# Side-chain substitutions in a minibinder against an arsenate reductase family protein

The target, a bacterial protein of the arsenate reductase family, has the sequence: MQFYGYKNCSSCKSAEKFLTQKKIPYAFIDVTSTPPSAKELTRFHKISGLELKKFLNTSGEVYREMGLKDKLSSMSEAEIIKLLASNGRLIKRPLIASDDQITLGFKEEHMKVWTTK

The starting binder, 71 residues long, has the sequence: SRLRERYADMFDRFLDAMWKRTRGLPREEKRRIIRRAGRRLLRLFREAGMNDPKFMEELREALQDFLDDLQ

The site includes the target's N8–S11 segment, its N57–G60 loop, a helix bearing E61, R64, E65 and K69, and the basic residues R89, K92, R93 and K107. Binder helix 1 lies against the target's R64 helix, while binder helix 3 reaches the S10 segment and the basic group. All structures and binding effects described here are predicted by computation, not measured in a laboratory.

Each variant is compared with the parent sequence, meaning the best design so far. Substitutions always refer to the binder.

## 1. T22V

For the T22V variant, the predicted binding affinity holds steady. Valine replaces the threonine hydroxyl with a methyl group, but neither residue makes a lasting target contact from this helix 1 position. The parent sequence is retained.

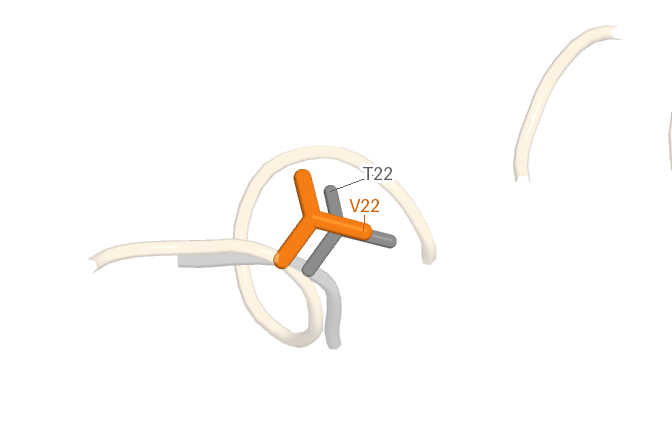
T22V, with no target residue near enough to draw; close-ups show the old side chain in gray, the new one in orange and target residues in blue. In every panel, a dashed line is a polar contact in that particular model; the text follows the consensus of the predictions, so the two can differ.

## 2. D12N and D65M

Taken together, D12N and D65M are predicted to disfavor binding. Each removes a negative charge: D12 in helix 1 forms salt bridges with target R64 and K69, and D65 in helix 3 forms one with target K92. The variant adopts a different pose, with N12 beside target K7 and N8, and M65 against target Y6, T32 and R89. Losing both charges may unsettle the original orientation, but their effects cannot be separated. Neither substitution is kept.

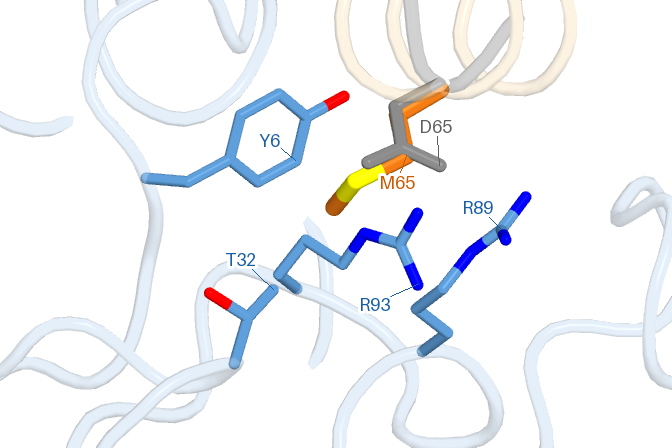
D65M with target Y6, T32, R89 and R93, the old binder overlaid on the new pose.

## 3. E61D

With E61D, binding is expected to stay level with that of the parent sequence. The shorter aspartate in helix 3 preserves the salt bridge to target K107, and binder E57 now pairs with that lysine too. Either length of acidic side chain seems to serve. The parent sequence stands.

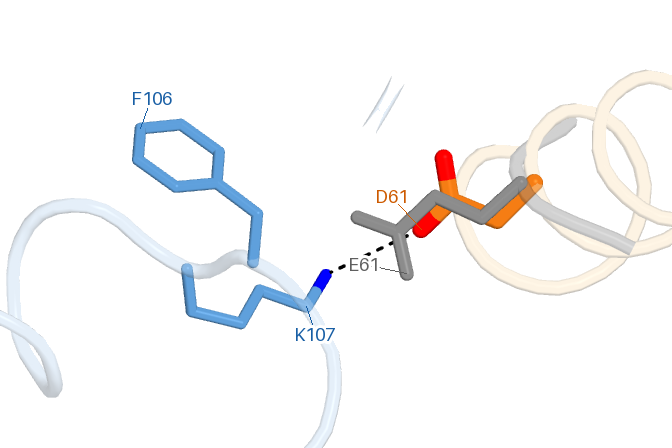
E61D with target F106 and K107.

## 4. A62G and D68Y

For the variant carrying A62G and D68Y, the predicted affinity declines sharply, and no reliable pose emerges. In helix 3 of the parent, A62 only grazes target S59, whereas D68 rests against target N8, C9 and S10 and hydrogen-bonds to both the backbone and side chain of S10. A bulky tyrosine probably cannot reproduce that fit, and glycine may also weaken the helix. The pair is discarded.

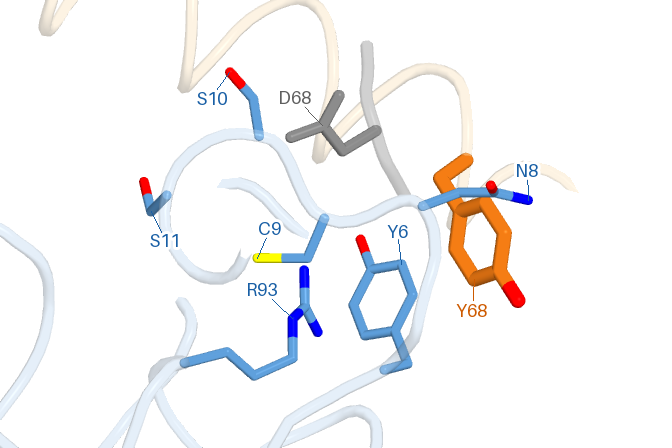
D68Y with target Y6, N8, C9, S10, S11 and R93.

## 5. W19L

Taken on its own, W19L appears to favor binding in the model. In helix 1, tryptophan hydrogen-bonds to target E61 and lies against target E61, R64 and E65. Leucine gives up the hydrogen bond and the E65 contact but keeps the remaining packing, while binder D12 gains a backbone hydrogen bond to target R64. The smaller side chain may let the helix settle more comfortably. This variant becomes the parent sequence.

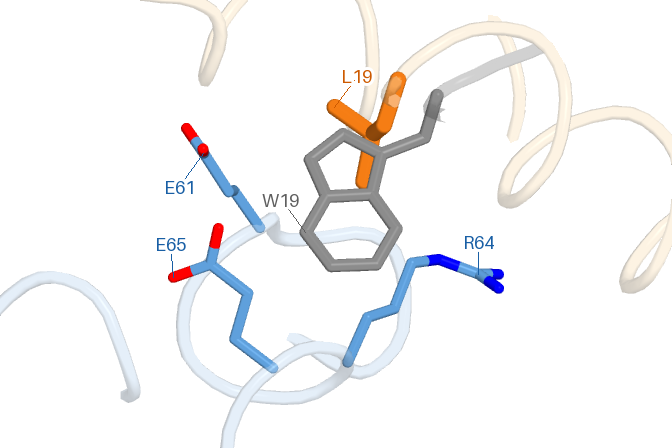
W19L with target E61, R64 and E65.

## 6. L41E and Q64D

Once L41E and Q64D are introduced, binding is expected to decrease relative to the parent. Q64 in helix 3 packs against and hydrogen-bonds to target S10, contacts that the shorter aspartate loses. Position 41 in helix 2 has no persistent target contact in either form, although replacing leucine with a charge could disturb the binder's fold. Either change may contribute, and neither is kept.

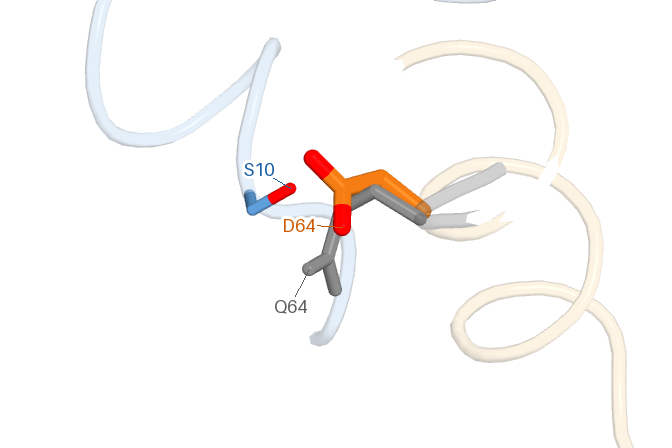
Q64D with target S10.

## 7. D68N and D69Y

For the D68N and D69Y variant, the predicted affinity falls steeply, and the complex cannot be modelled with confidence. In the parent, D69 forms salt bridges with target R89 and R93 and hydrogen-bonds to target N57 and the backbone of target E61. Tyrosine cannot supply that charge pairing, and asparagine also neutralizes the neighboring partner of target S10. The end of helix 3 thus loses acidity where it faces a basic surface. The parent sequence is unchanged.

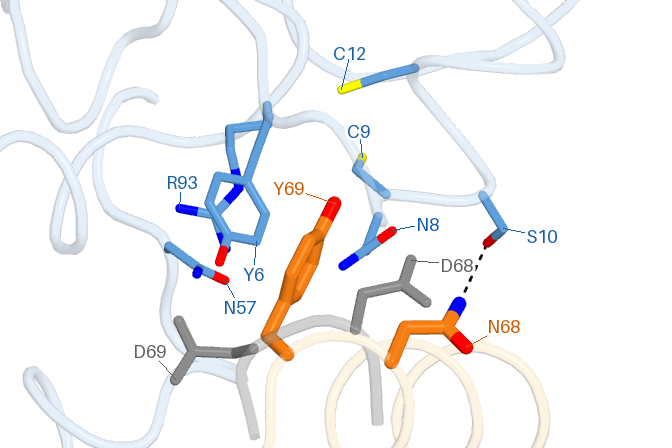
D69Y and D68N with target Y6, N8, C9, S10, C12, N57 and R93.

## 8. L15A and D68N

As a pair, L15A and D68N are predicted to disfavor binding strongly. Alanine in helix 1 still touches target R64, as leucine does. N68 stays against target N8 and C9 and forms hydrogen bonds with target Y6 and N8, but loses its hold on target S10.

Asparagine is close to aspartate in size, yet it is neutral and replaces an accepting oxygen with a donating NH2. That difference plausibly explains the loss, though reduced bulk at position 15 may contribute. Both substitutions are dropped.

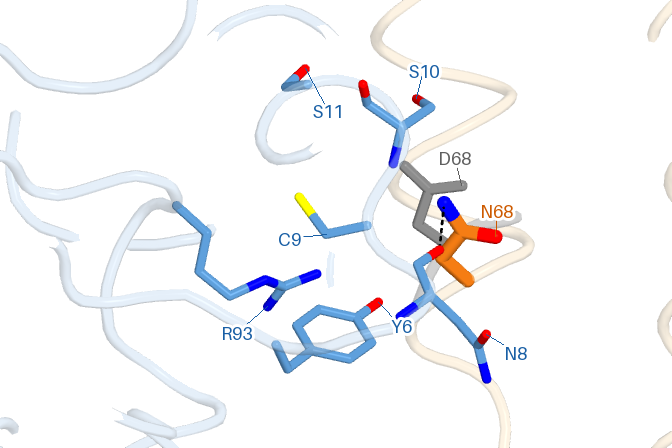
D68N with target Y6, N8, C9, S10, S11 and R93.

## 9. M10E and D12Y

With M10E and D12Y in helix 1, binding is expected to increase over the parent. Position 10 makes no lasting target contact before or after. Y12 surrenders the aspartate's salt bridges to target R64 and K69 and its backbone hydrogen bond, and packs against R64 instead, while binder L15 loses contact with that arginine.

An aromatic ring can lie along an arginine's aliphatic stem or flat guanidinium group, which may be worth more than exposed ion pairs. An indirect benefit from M10E remains possible. Both substitutions enter the parent sequence.

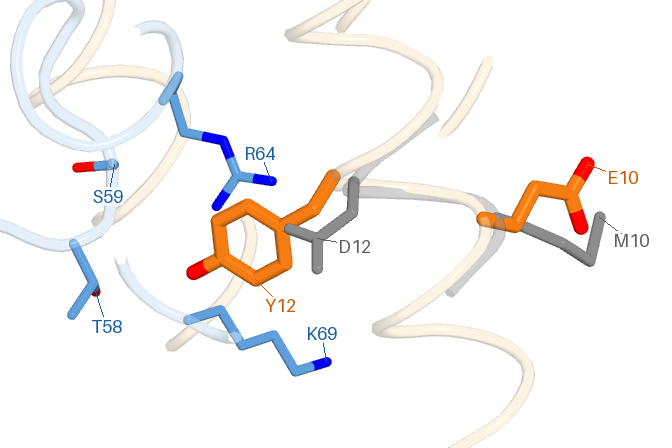
D12Y and M10E with target T58, S59, R64 and K69.

## 10. A62L and D69V

For the A62L and D69V variant, the predicted affinity drops greatly, with no dependable pose. Valine has neither the charge that D69 offers target R89 and R93 nor any side-chain hydrogen-bonding group, and it is a poor helix former. Leucine may also crowd target S59, which A62 just brushes. The pair is not carried forward.

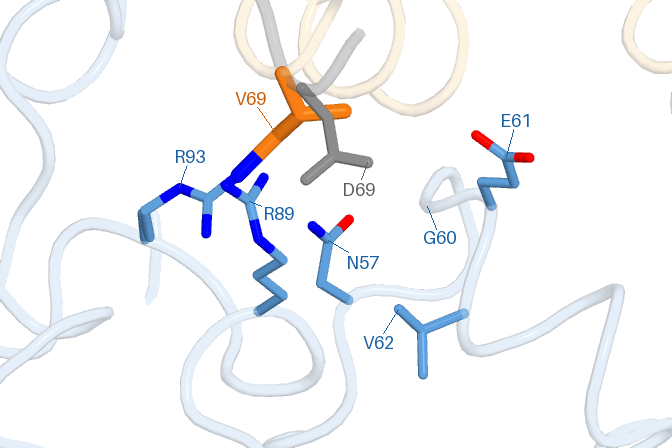
D69V with target N57, G60, E61, V62, R89 and R93.

## 11. D65K and Q71N

In combination, D65K and Q71N appear to disfavor binding markedly in the model. In this parent, D65 only skirts target S11, S59, K92 and R93, and lysine retains just the faint serine contacts. The terminal N71 still packs against target R89 and adds a backbone hydrogen bond to target E61. Elsewhere, binder Q64 loses its packing on target S10, and binder D69 gains a hydrogen bond to target N57.

These modest changes hardly explain so large a decline. Placing a positive charge near target K92 and R93 is a plausible cause. The parent sequence remains.

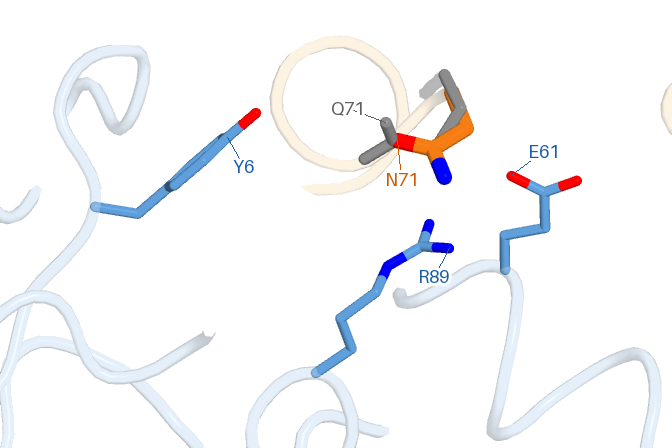
Q71N with target Y6, E61 and R89.

## 12. I34S and F45I

Once I34S and F45I are made, binding is expected to rise relative to the parent. Both substitutions reduce side-chain size in helix 2, and neither position contacts the target steadily before or after. Binder L15 newly packs against target S59, which may reflect an adjustment between the helices, but the contacts do not establish a cause. This variant becomes the parent sequence.

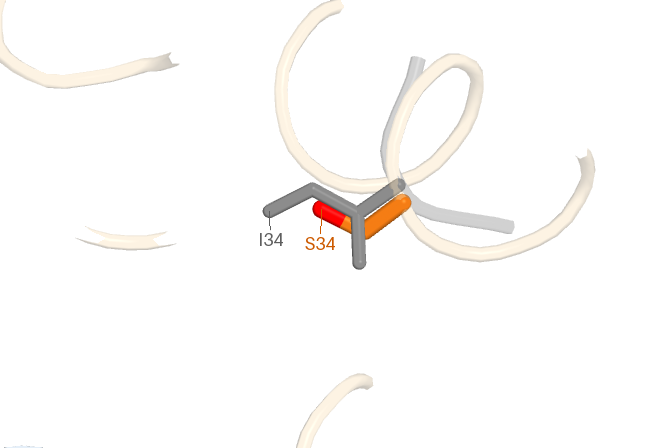
I34S, with no target residue close enough to be shown.

## 13. Y12D and L19F

For the Y12D and L19F variant, the predicted affinity declines. D12 recovers its salt bridges to target R64 and K69, and F19 extends the packing at position 19 to target E65. Binder L15 moves from target S59 to R64, and binder K30 pairs with target E61.

The added contacts bring no advantage. The result is consistent with a preference for tyrosine at 12, for a smaller residue at 19, or both. Y12 and L19 stay.

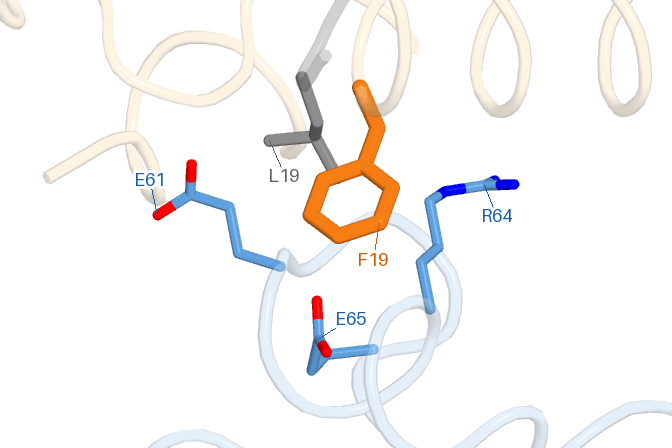
L19F with target E61, R64 and E65.

## 14. Y12E and E61M

Taken together, Y12E and E61M are predicted to weaken binding. E12 exchanges ring packing for a salt bridge with target R64. M61 cannot pair with target K107 and makes only glancing contact with target F106. Binder D9 also loses its salt bridge to target K69, and binder L15 and F66 leave target S59. Loss of either the ring or the acid at 61 could be responsible. The parent sequence is retained.

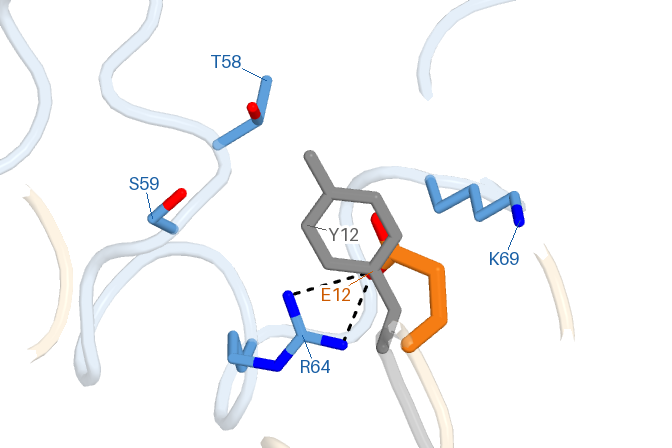
Y12E with target T58, S59, R64 and K69.

## 15. R23K and D68H

With R23K and D68H, binding is expected to fall below that of the parent. R23, in the loop after helix 1, forms a salt bridge with target E65 that lysine fails to maintain. H68 abandons target N8, C9 and S10 to pack against target Y6. The pose shifts, breaking the binder's salt bridges to target K69 and K107 and bringing binder R27 near the like charge of target R89. Both substitutions may contribute to this displacement, and neither is kept.

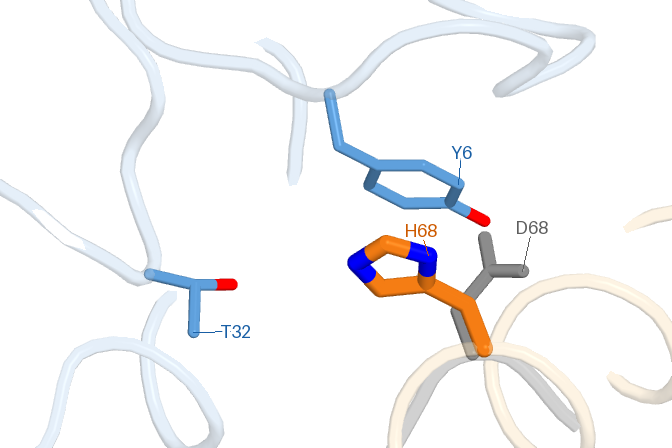
D68H with target Y6 and T32, the old binder overlaid on the new pose.

## 16. F66Q and D68N

For the F66Q and D68N variant, the predicted affinity declines severely, and no trustworthy pose is found. Glutamine replaces the helix 3 ring that packs against target S59, while asparagine removes the carboxylate beside target S10. Every variant containing D68N fares much worse, which casts suspicion on it, although it always accompanies another substitution. The parent sequence stands.

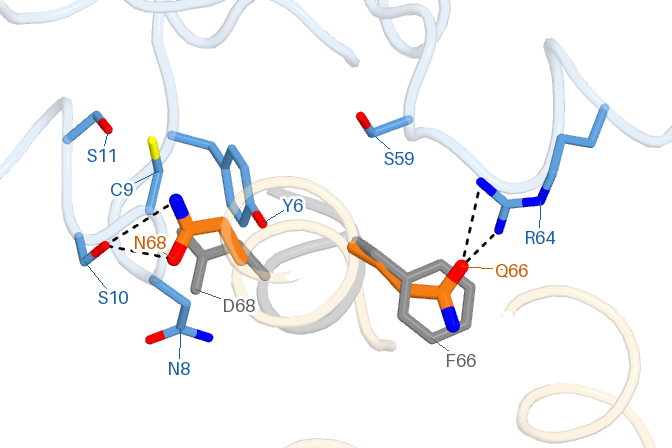
D68N and F66Q with target Y6, N8, C9, S10, S11, S59 and R64.

## What the target favors

The best design is variant 12, which carries M10E, D12Y, W19L, I34S and F45I. It has a confidently modelled interface and is predicted to bind far better than the starting design.

Its sequence is: SRLRERYADEFYRFLDAMLKRTRGLPREEKRRISRRAGRRLLRLIREAGMNDPKFMEELREALQDFLDDLQ

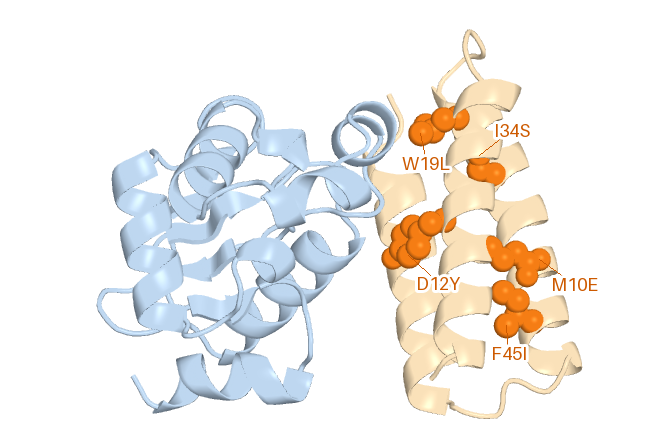
The final complex, with the target in pale blue, the binder in pale orange and side chains that differ from the start as orange spheres.

On binder helix 3, the predictions favor compact acids: D68 to hydrogen-bond with target S10, and D69 to pair with target R89 and R93. Every variant replacing either fares worse, though neither is changed alone. Around them, the favored binder keeps Q64 reaching target S10, F66 and a small A62 against target S59, D65 near target K92, and an acid at 61 for target K107.

On binder helix 1, the predictions favor packing against target R64, with leucine preferred over tryptophan at 19 and, less certainly, tyrosine at 12. Binder D9, D16 and R23 add salt bridges to target K69, R64 and E65, respectively. The smaller S34 and I45 in binder helix 2 are favored as a pair, apparently indirectly.

The changes to avoid, according to these predictions, are those that neutralize or enlarge binder residues 68 and 69, place a positive charge at 65, or trade the packing of Y12 for an ion pair.